User: What chemical problem does this site on ribosomal silencing factor RsfS, from Deferribacterales, pose for a nanobody?

Advisor: It mixes aromatic and aliphatic side chains with charged groups and backbone edges. A binder has to cover the greasy parts without stranding polar groups that give up their water. All structures and binding effects here are computed predictions, not experimental findings.

User: These are the starting sequences, each numbered sequentially rather than by an antibody scheme.

Target: MAEDTLLKDIVQFLDDKKAEHIEIYKIAEKSSLADYLVIATANSNTHANSLADFILHELKGKKIEPQGLDGYRVSKWICIDFGYILLNIMCEDERNYYNLESIWGGCTKIDASQFIEAPQKQN

Nanobody: EVQLQESGGGLVQAGGSLRLSCAASGSIAGYLTVGWYRQAPGKQREVVAVIVGSLQIIYVDSVKGRFTISRDNAKNTVYLQMNSLKPEDTAVYYCNVRNSGDDPTDEWGKGTLVTVSS

Modelled complex:
């Protein structure tokens, strides 16, 4: 549950800021890159950078800093390393070009909707 | 306008090894991705191995544990170490660098043939 808190936060932040086609793969059994790989689609460079900015800002408030950051402000593919979670924010054309789903499709896929079901108000 | 030249292809027995090199005519440090693709007869070109920035290296599932991509930015060269080769690895191998900015552009090499005999 504690390790899933970061995953839930990232997925919720992506959804809050209108990222599309959020997919989560458990890659630990087939890769040493991370335990989870998260892929989300942005509709533009500006949107991709805004997603990254928001997530980095919110997690910094929780004292969580990335271990690495590639593509920020220069690419349609931003990669953020949070240790056991590797986050990929990609514009649709770059996502389709590399077809990461076919590369990781053999791994267990977690249904992102379990973190993003219909908005629930909680005070 | 970076030009890419592959070398190191050839005929090899199954179980053997080859090392492909891709020499660039200029700096490749500014490209987000550098990588190797392959195209077998009658098939579409597919990703083999791609370095993404400093954080991620991706391999197609069929080559994981057997192939290793690396690069030497000082020499503007990308390498593909290919071990435990199988006949299904037979293809033309292409080097690519990609600038994924506002107008994504690719530079491709002309390819090098790898034939793996059974």
């Amino acid at each position: 549950m504690a390790e899933d808190t970061l995953l839930k936060d990232i997925v919720q932040f992506l959804d809050d800021k209108k990222a599309e086609h959020i997919e989560i793969y458990k890659i630990a059994e087939k890769s040493s890159l991370a335990d989870y790989l998260v892929i989300a689609t942005a509709n533009s460079n500006t949107h991709a950078n805004s997603l990254a900015d928001f997530i980095l800002h919110e997690l910094k408030g929780k004292k969580i800093e990335p271990q690495g950051l590639d593509g920020y402000r220069v690419s349609k593919w931003i990669c953020i390393d949070f240790g056991y979670i590797l986050l990929n924010i990609m514009c649709e054309d770059e996502r389709n070009y590399y077809n990461l789903e076919s590369i990781w499709g053999g791994c267990t896929k977690i249904d992102a909707s379990q973190f993003i079901e219909a908005p629930q108000k909680q005070n | 306008e970076v030009q890419l030249q592959e070398s190191g292809g050839g005929l090899v027995q199954a179980g053997g090894s080859l090392r492909l090199s891709c020499a660039a005519s200029g700096s490749i440090a500014g490209y987000l991705t550098v990588g190797w693709y392959r195209q077998a007869p009658g098939k579409q070109r597919e990703v083999v191995a791609v370095i993404v920035g400093s954080l991620q290296i991706i391999y197609v599932d069929s080559v994981k544990g057997r192939f290793t991509i690396s690069r030497d930015n000082a020499k503007n060269t990308v390498y593909l170490q290919m071990n435990s080769l199988k006949p299904e690895d037979t293809a033309v191998y292409y080097c690519n660098v990609r600038n994924s900015g506002d107008d994504p552009t690719d530079e491709w090499g002309k390819g090098t043939l790898v034939t793996v005999s059974s």

What does p.Leu32Met in CDR1 do in the first round?

Advisor: It scores level with the start, which stays the reference, meaning the best design so far. Leucine rests against target Trp77, while methionine lies against target Gly71 and Ser75, apparently an even trade.

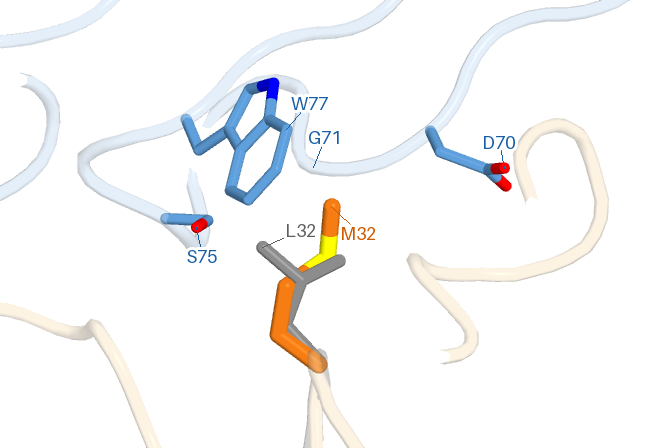
Mutation p.Leu32Met near target Gly71, Ser75 and Trp77, with the old side chain gray, the new one orange and target residues blue. Dashes in these pictures mark polar contacts in a single prediction; some don't hold up in repeat predictions, and the text doesn't count them.

User: What about p.Leu55Ile/p.Ser100Asn, in CDR2 and CDR3?

Advisor: The pair is predicted to bind better and becomes the reference. Ile55 keeps leucine's contacts with target Gly68, Leu69, Asp70, Cys79 and Asp81. Asn100 retains serine's hydrogen bonds to target Lys76 and Glu94 and adds others to Ser75 and Tyr98. That richer network may explain the gain, though neither mutation is tested alone.

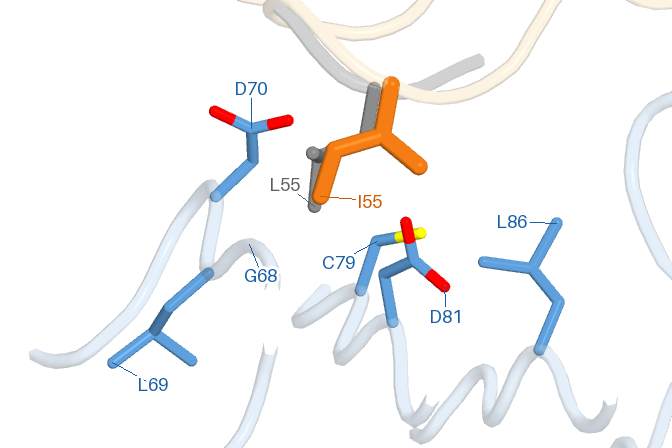
Mutation p.Leu55Ile beside target Leu69, Asp70, Cys79 and Asp81.

User: And p.Ile55Val/p.Ile57Val, both in CDR2?

Advisor: This scores below the reference. Val55 keeps only target Asp81 and loses the backbone hydrogen bond to Asp70, while either residue at 57 just grazes target Leu33. Valine is probably too short to fill the patch at 55.

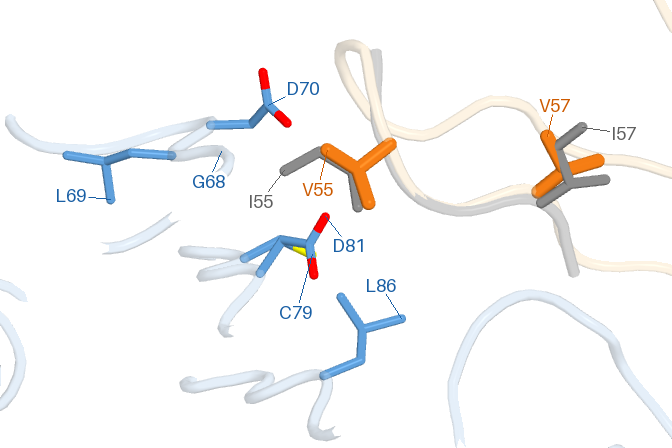
Mutations p.Ile55Val/p.Ile57Val with target Leu69, Asp70, Cys79 and Asp81.

User: How does p.Pro104Glu/p.Asp106Leu in CDR3 fare?

Advisor: It is predicted to bind worse. Proline only brushed target Lys76 and Glu94, but aspartate hydrogen-bonded to target Tyr97, and neither replacement finds a steady partner. Binder Asn100 also loses its bonds to target Ser75 and Tyr98, suggesting the loop shifts.

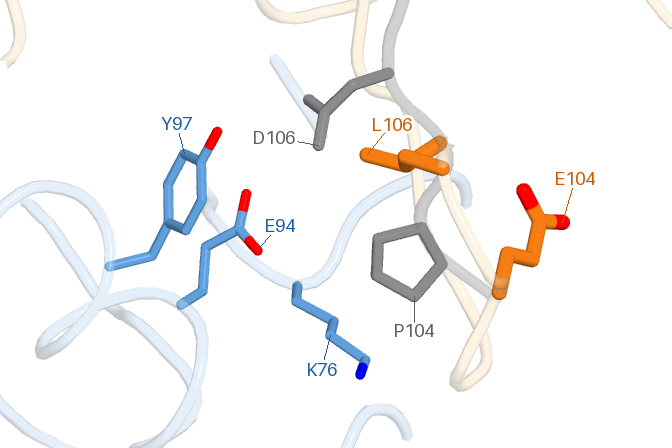
Mutations p.Pro104Glu/p.Asp106Leu with target Lys76, Glu94 and Tyr97.

User: What comes of p.Ser54Thr/p.Asp102Glu, in CDR2 and CDR3?

Advisor: It scores above the reference and replaces it. Threonine preserves serine's backbone and side-chain hydrogen bonds to target Asp70. Glu102 exchanges aspartate's bond to target Asn45 for a backbone bond to Lys76. These contacts don't reveal which mutation helps.

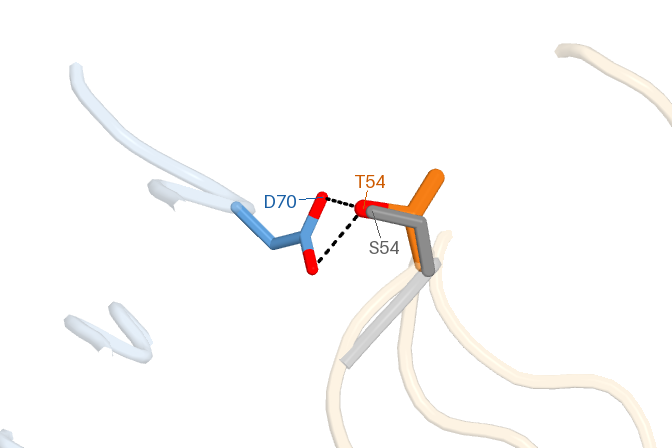
Mutation p.Ser54Thr beside target Asp70.

User: What about p.Thr33Ile in CDR1?

Advisor: It scores far below the reference. Isoleucine still sits against target Trp77 and Tyr98 but has no hydroxyl to bond with that tyrosine. Binder Leu32 also leaves Trp77, and binder Asn100 loses its backbone bonds to target Ser75 and Lys76. Despite new contacts elsewhere, threonine seems to hold this region in place.

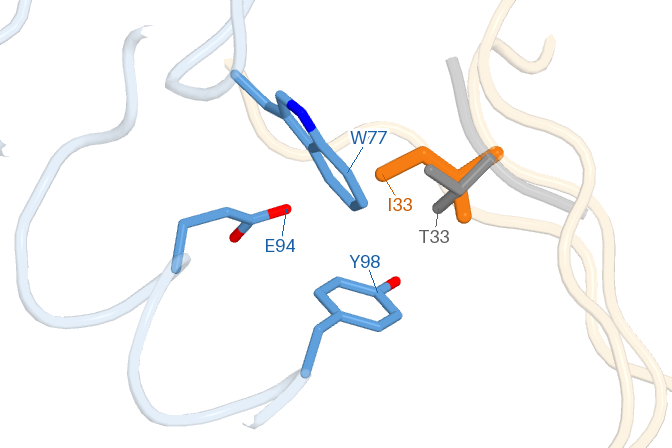
Mutation p.Thr33Ile with target Trp77, Glu94 and Tyr98.

User: And p.Ile57Ala/p.Ile58Tyr in CDR2?

Advisor: The pair is predicted to bind far worse, and the model cannot place the nanobody reliably. Previously Ile57 skimmed target Leu33 and Ile58 leaned on target Ile103. Tyrosine may be too bulky there, but the two mutations cannot be separated.

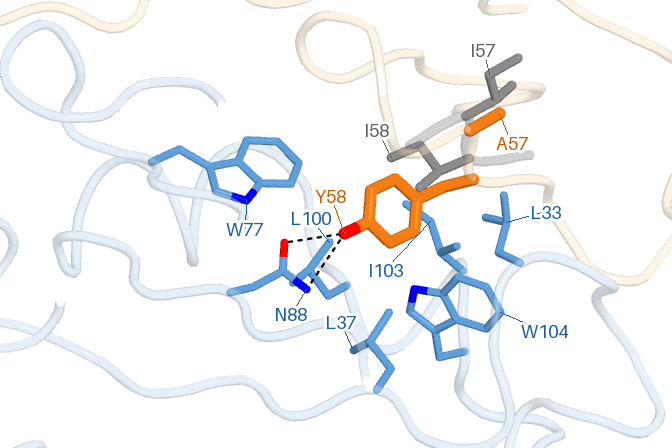
Mutations p.Ile57Ala/p.Ile58Tyr with target Leu33, Ile103 and Trp104.

User: What does p.Asp106Gly do in CDR3?

Advisor: It scores below the reference. Without a side chain, the position loses its hydrogen bond to target Tyr97, and glycine may also loosen the loop. Farther off, binder Leu32 slips from target Trp77.

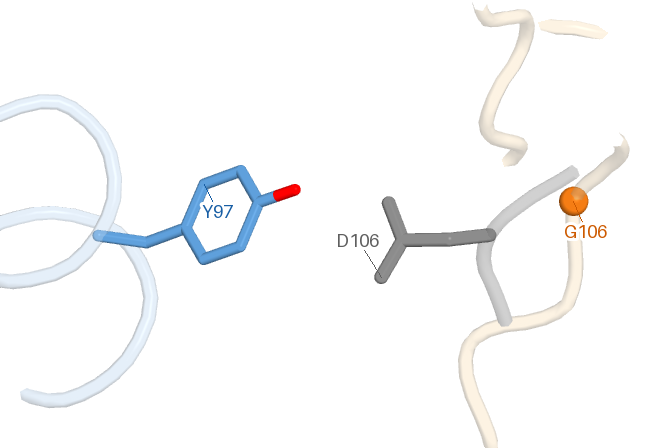
Mutation p.Asp106Gly near target Tyr97.

User: And p.Asp106Phe?

Advisor: This too is predicted to bind worse. The ring makes no lasting target contact and cannot replace the bond to Tyr97. With both small and large residues falling short, the carboxylate is probably what matters.

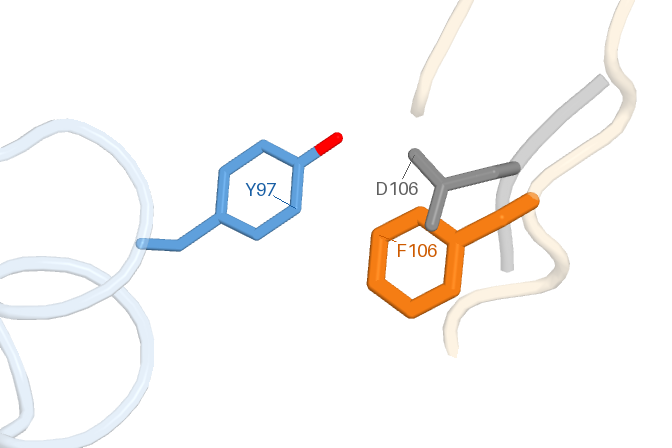
Mutation p.Asp106Phe near target Tyr97.

User: How does p.Arg98Phe in CDR3 compare?

Advisor: It scores far below the reference, with no dependable binding arrangement. Arginine forms a salt bridge with target Glu94 while lying against target Tyr97 and Tyr98. Phenylalanine cannot supply the charge, a likely reason for the drop.

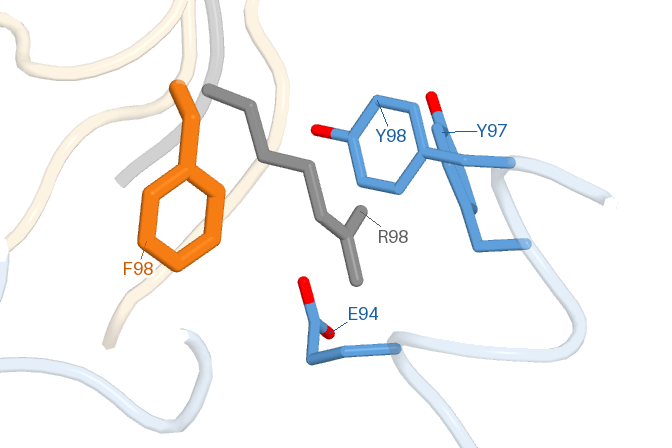
Mutation p.Arg98Phe, laid onto the earlier design's pose, with target Glu94, Tyr97 and Tyr98.

User: What happens with p.Leu32Tyr in CDR1?

Advisor: It is predicted to bind far better and becomes the reference. Leucine here touches target Asp70 and Trp77. Tyrosine keeps both, extends over Gly71 and Ser75, and hydrogen-bonds to the Trp77 backbone. A broad ring with a polar tip appears to span what leucine and methionine each only partly cover. Binder Lys64 also settles against target Trp104.

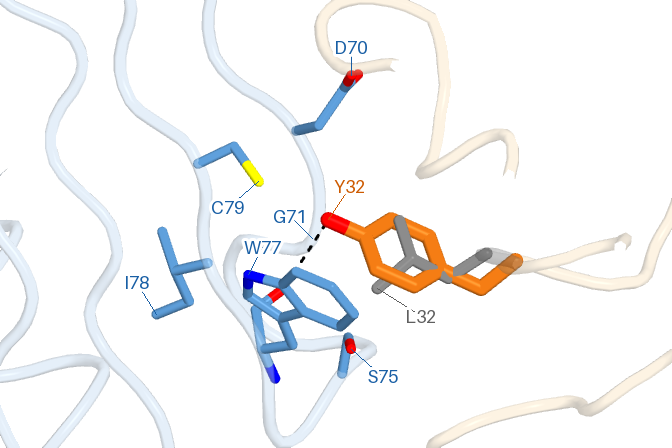
Mutation p.Leu32Tyr with target Asp70, Gly71, Ser75 and Trp77.

User: What about p.Val52His/p.Asn96Leu, in CDR2 and CDR3?

Advisor: Together they score far below the reference. Histidine keeps valine's contact with target Trp77 and bonds to its backbone, and Leu96 presses on target Tyr97, which asparagine hardly reached. However, binder Tyr32 loses Ser75 and all contact with Trp77. Histidine may be displacing it, though Leu96 could contribute.

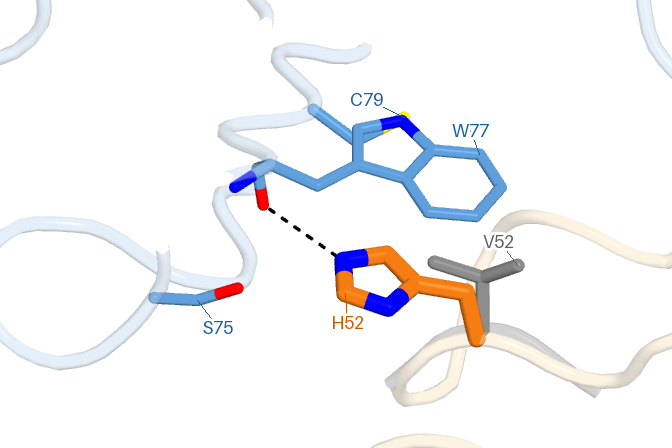
Mutation p.Val52His with target Ser75, Trp77 and Cys79.

User: And p.Ile55Val/p.Glu102Gln, in CDR2 and CDR3?

Advisor: This combination is predicted to bind worse. Gln102 hydrogen-bonds to target Asn45, which glutamate now simply rests against. Val55 keeps its backbone bond to target Asp70 this time but again loses Leu69 and Cys79. Both valine variants thus hint at too little reach, although each carries a second mutation.

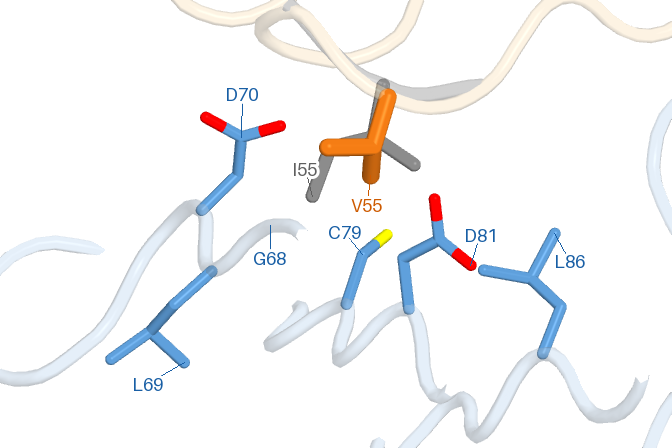
Mutation p.Ile55Val with target Leu69, Asp70, Cys79 and Asp81.

User: What does p.Arg98Met do in CDR3?

Advisor: It scores below the reference. Methionine is long and flexible like arginine but uncharged, and it only grazes target Glu94 and Tyr98. The salt bridge and the contact with Tyr97 are gone.

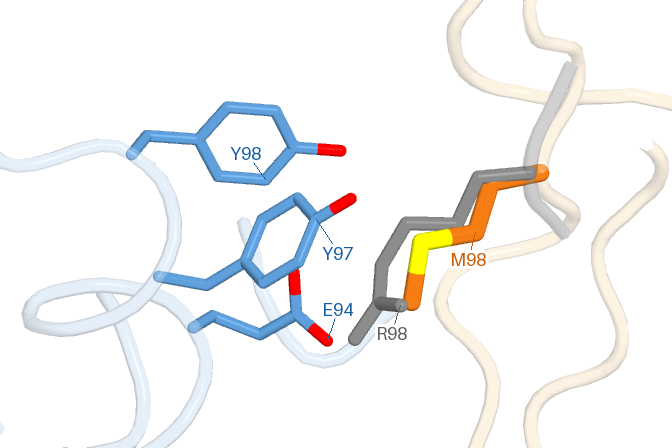
Mutation p.Arg98Met with target Glu94, Tyr97 and Tyr98.

User: And p.Arg98Trp?

Advisor: Tryptophan is predicted to bind far worse. It lies against target Tyr97 and Tyr98, but the salt bridge disappears, and binder Asn100 loses its bonds to target Glu94 and Tyr98. All three replacements remove the charge, and the rigid rings may cost more because they also disturb their neighbours.

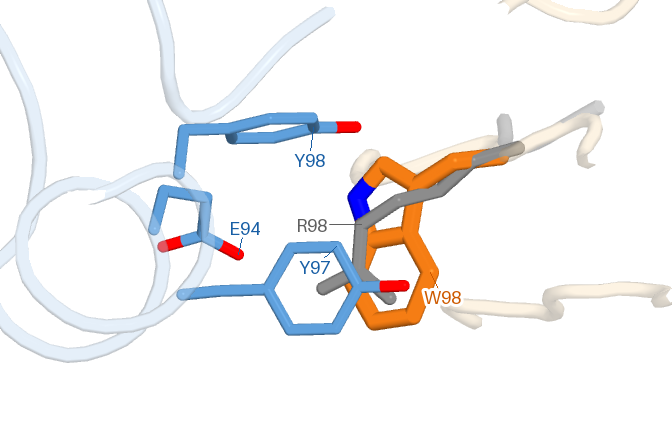
Mutation p.Arg98Trp with target Glu94, Tyr97 and Tyr98.

User: What about p.Ile57Val alone, in CDR2?

Advisor: It scores about the same, so the reference stands. Both side chains merely brush target Leu33. This suggests that Val55 caused the drop when the two were combined.

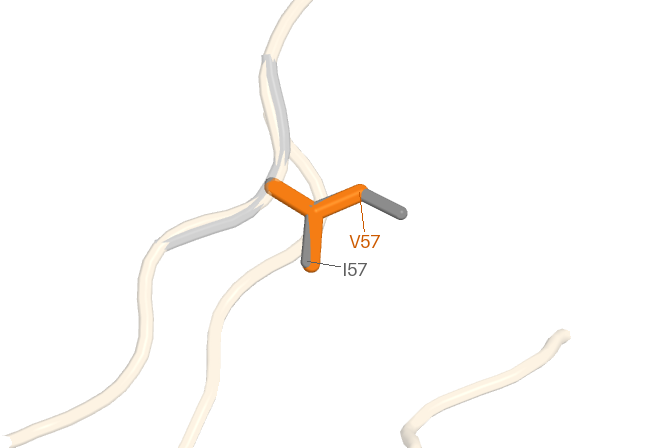
Mutation p.Ile57Val, with no target residue close enough to be drawn.

User: Which design is best overall?

Advisor: The one carrying p.Leu32Tyr/p.Ser54Thr/p.Leu55Ile/p.Ser100Asn/p.Asp102Glu. It is predicted to bind far better than the start, with a confidently modelled interface.

Its sequence is: EVQLQESGGGLVQAGGSLRLSCAASGSIAGYYTVGWYRQAPGKQREVVAVIVGTIQIIYVDSVKGRFTISRDNAKNTVYLQMNSLKPEDTAVYYCNVRNNGEDPTDEWGKGTLVTVSS

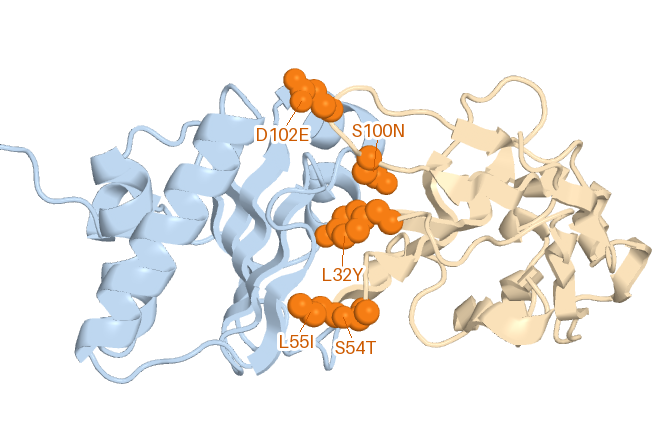
The whole final complex, with the target pale blue, the binder pale orange and side chains that differ from the start as orange spheres.

User: What does this target want from a binder?

Advisor: Around target Trp77, the predictions favor tyrosine at binder position 32 for coverage and a backbone bond, threonine at 33 for its hydroxyl, and probably a compact residue such as valine at 52.

Along target Gly68 to Asp70, they favor a hydroxyl at binder 54 and isoleucine's reach at 55. Binder Ile58 supplies a hydrophobic contact with target Ile103, while position 57 tolerates isoleucine or valine.

Near target Glu94, Tyr97 and Tyr98, they favor polar CDR3 partners: arginine at 98 for the salt bridge, asparagine at 100 for its hydrogen bonds and aspartate at 106 as an acceptor. Glu102 is retained, though its own contribution is unresolved.

They argue against nonpolar replacements at binder 33, 98 or 106 and, less firmly, against shortening 55 or enlarging 52 or 58.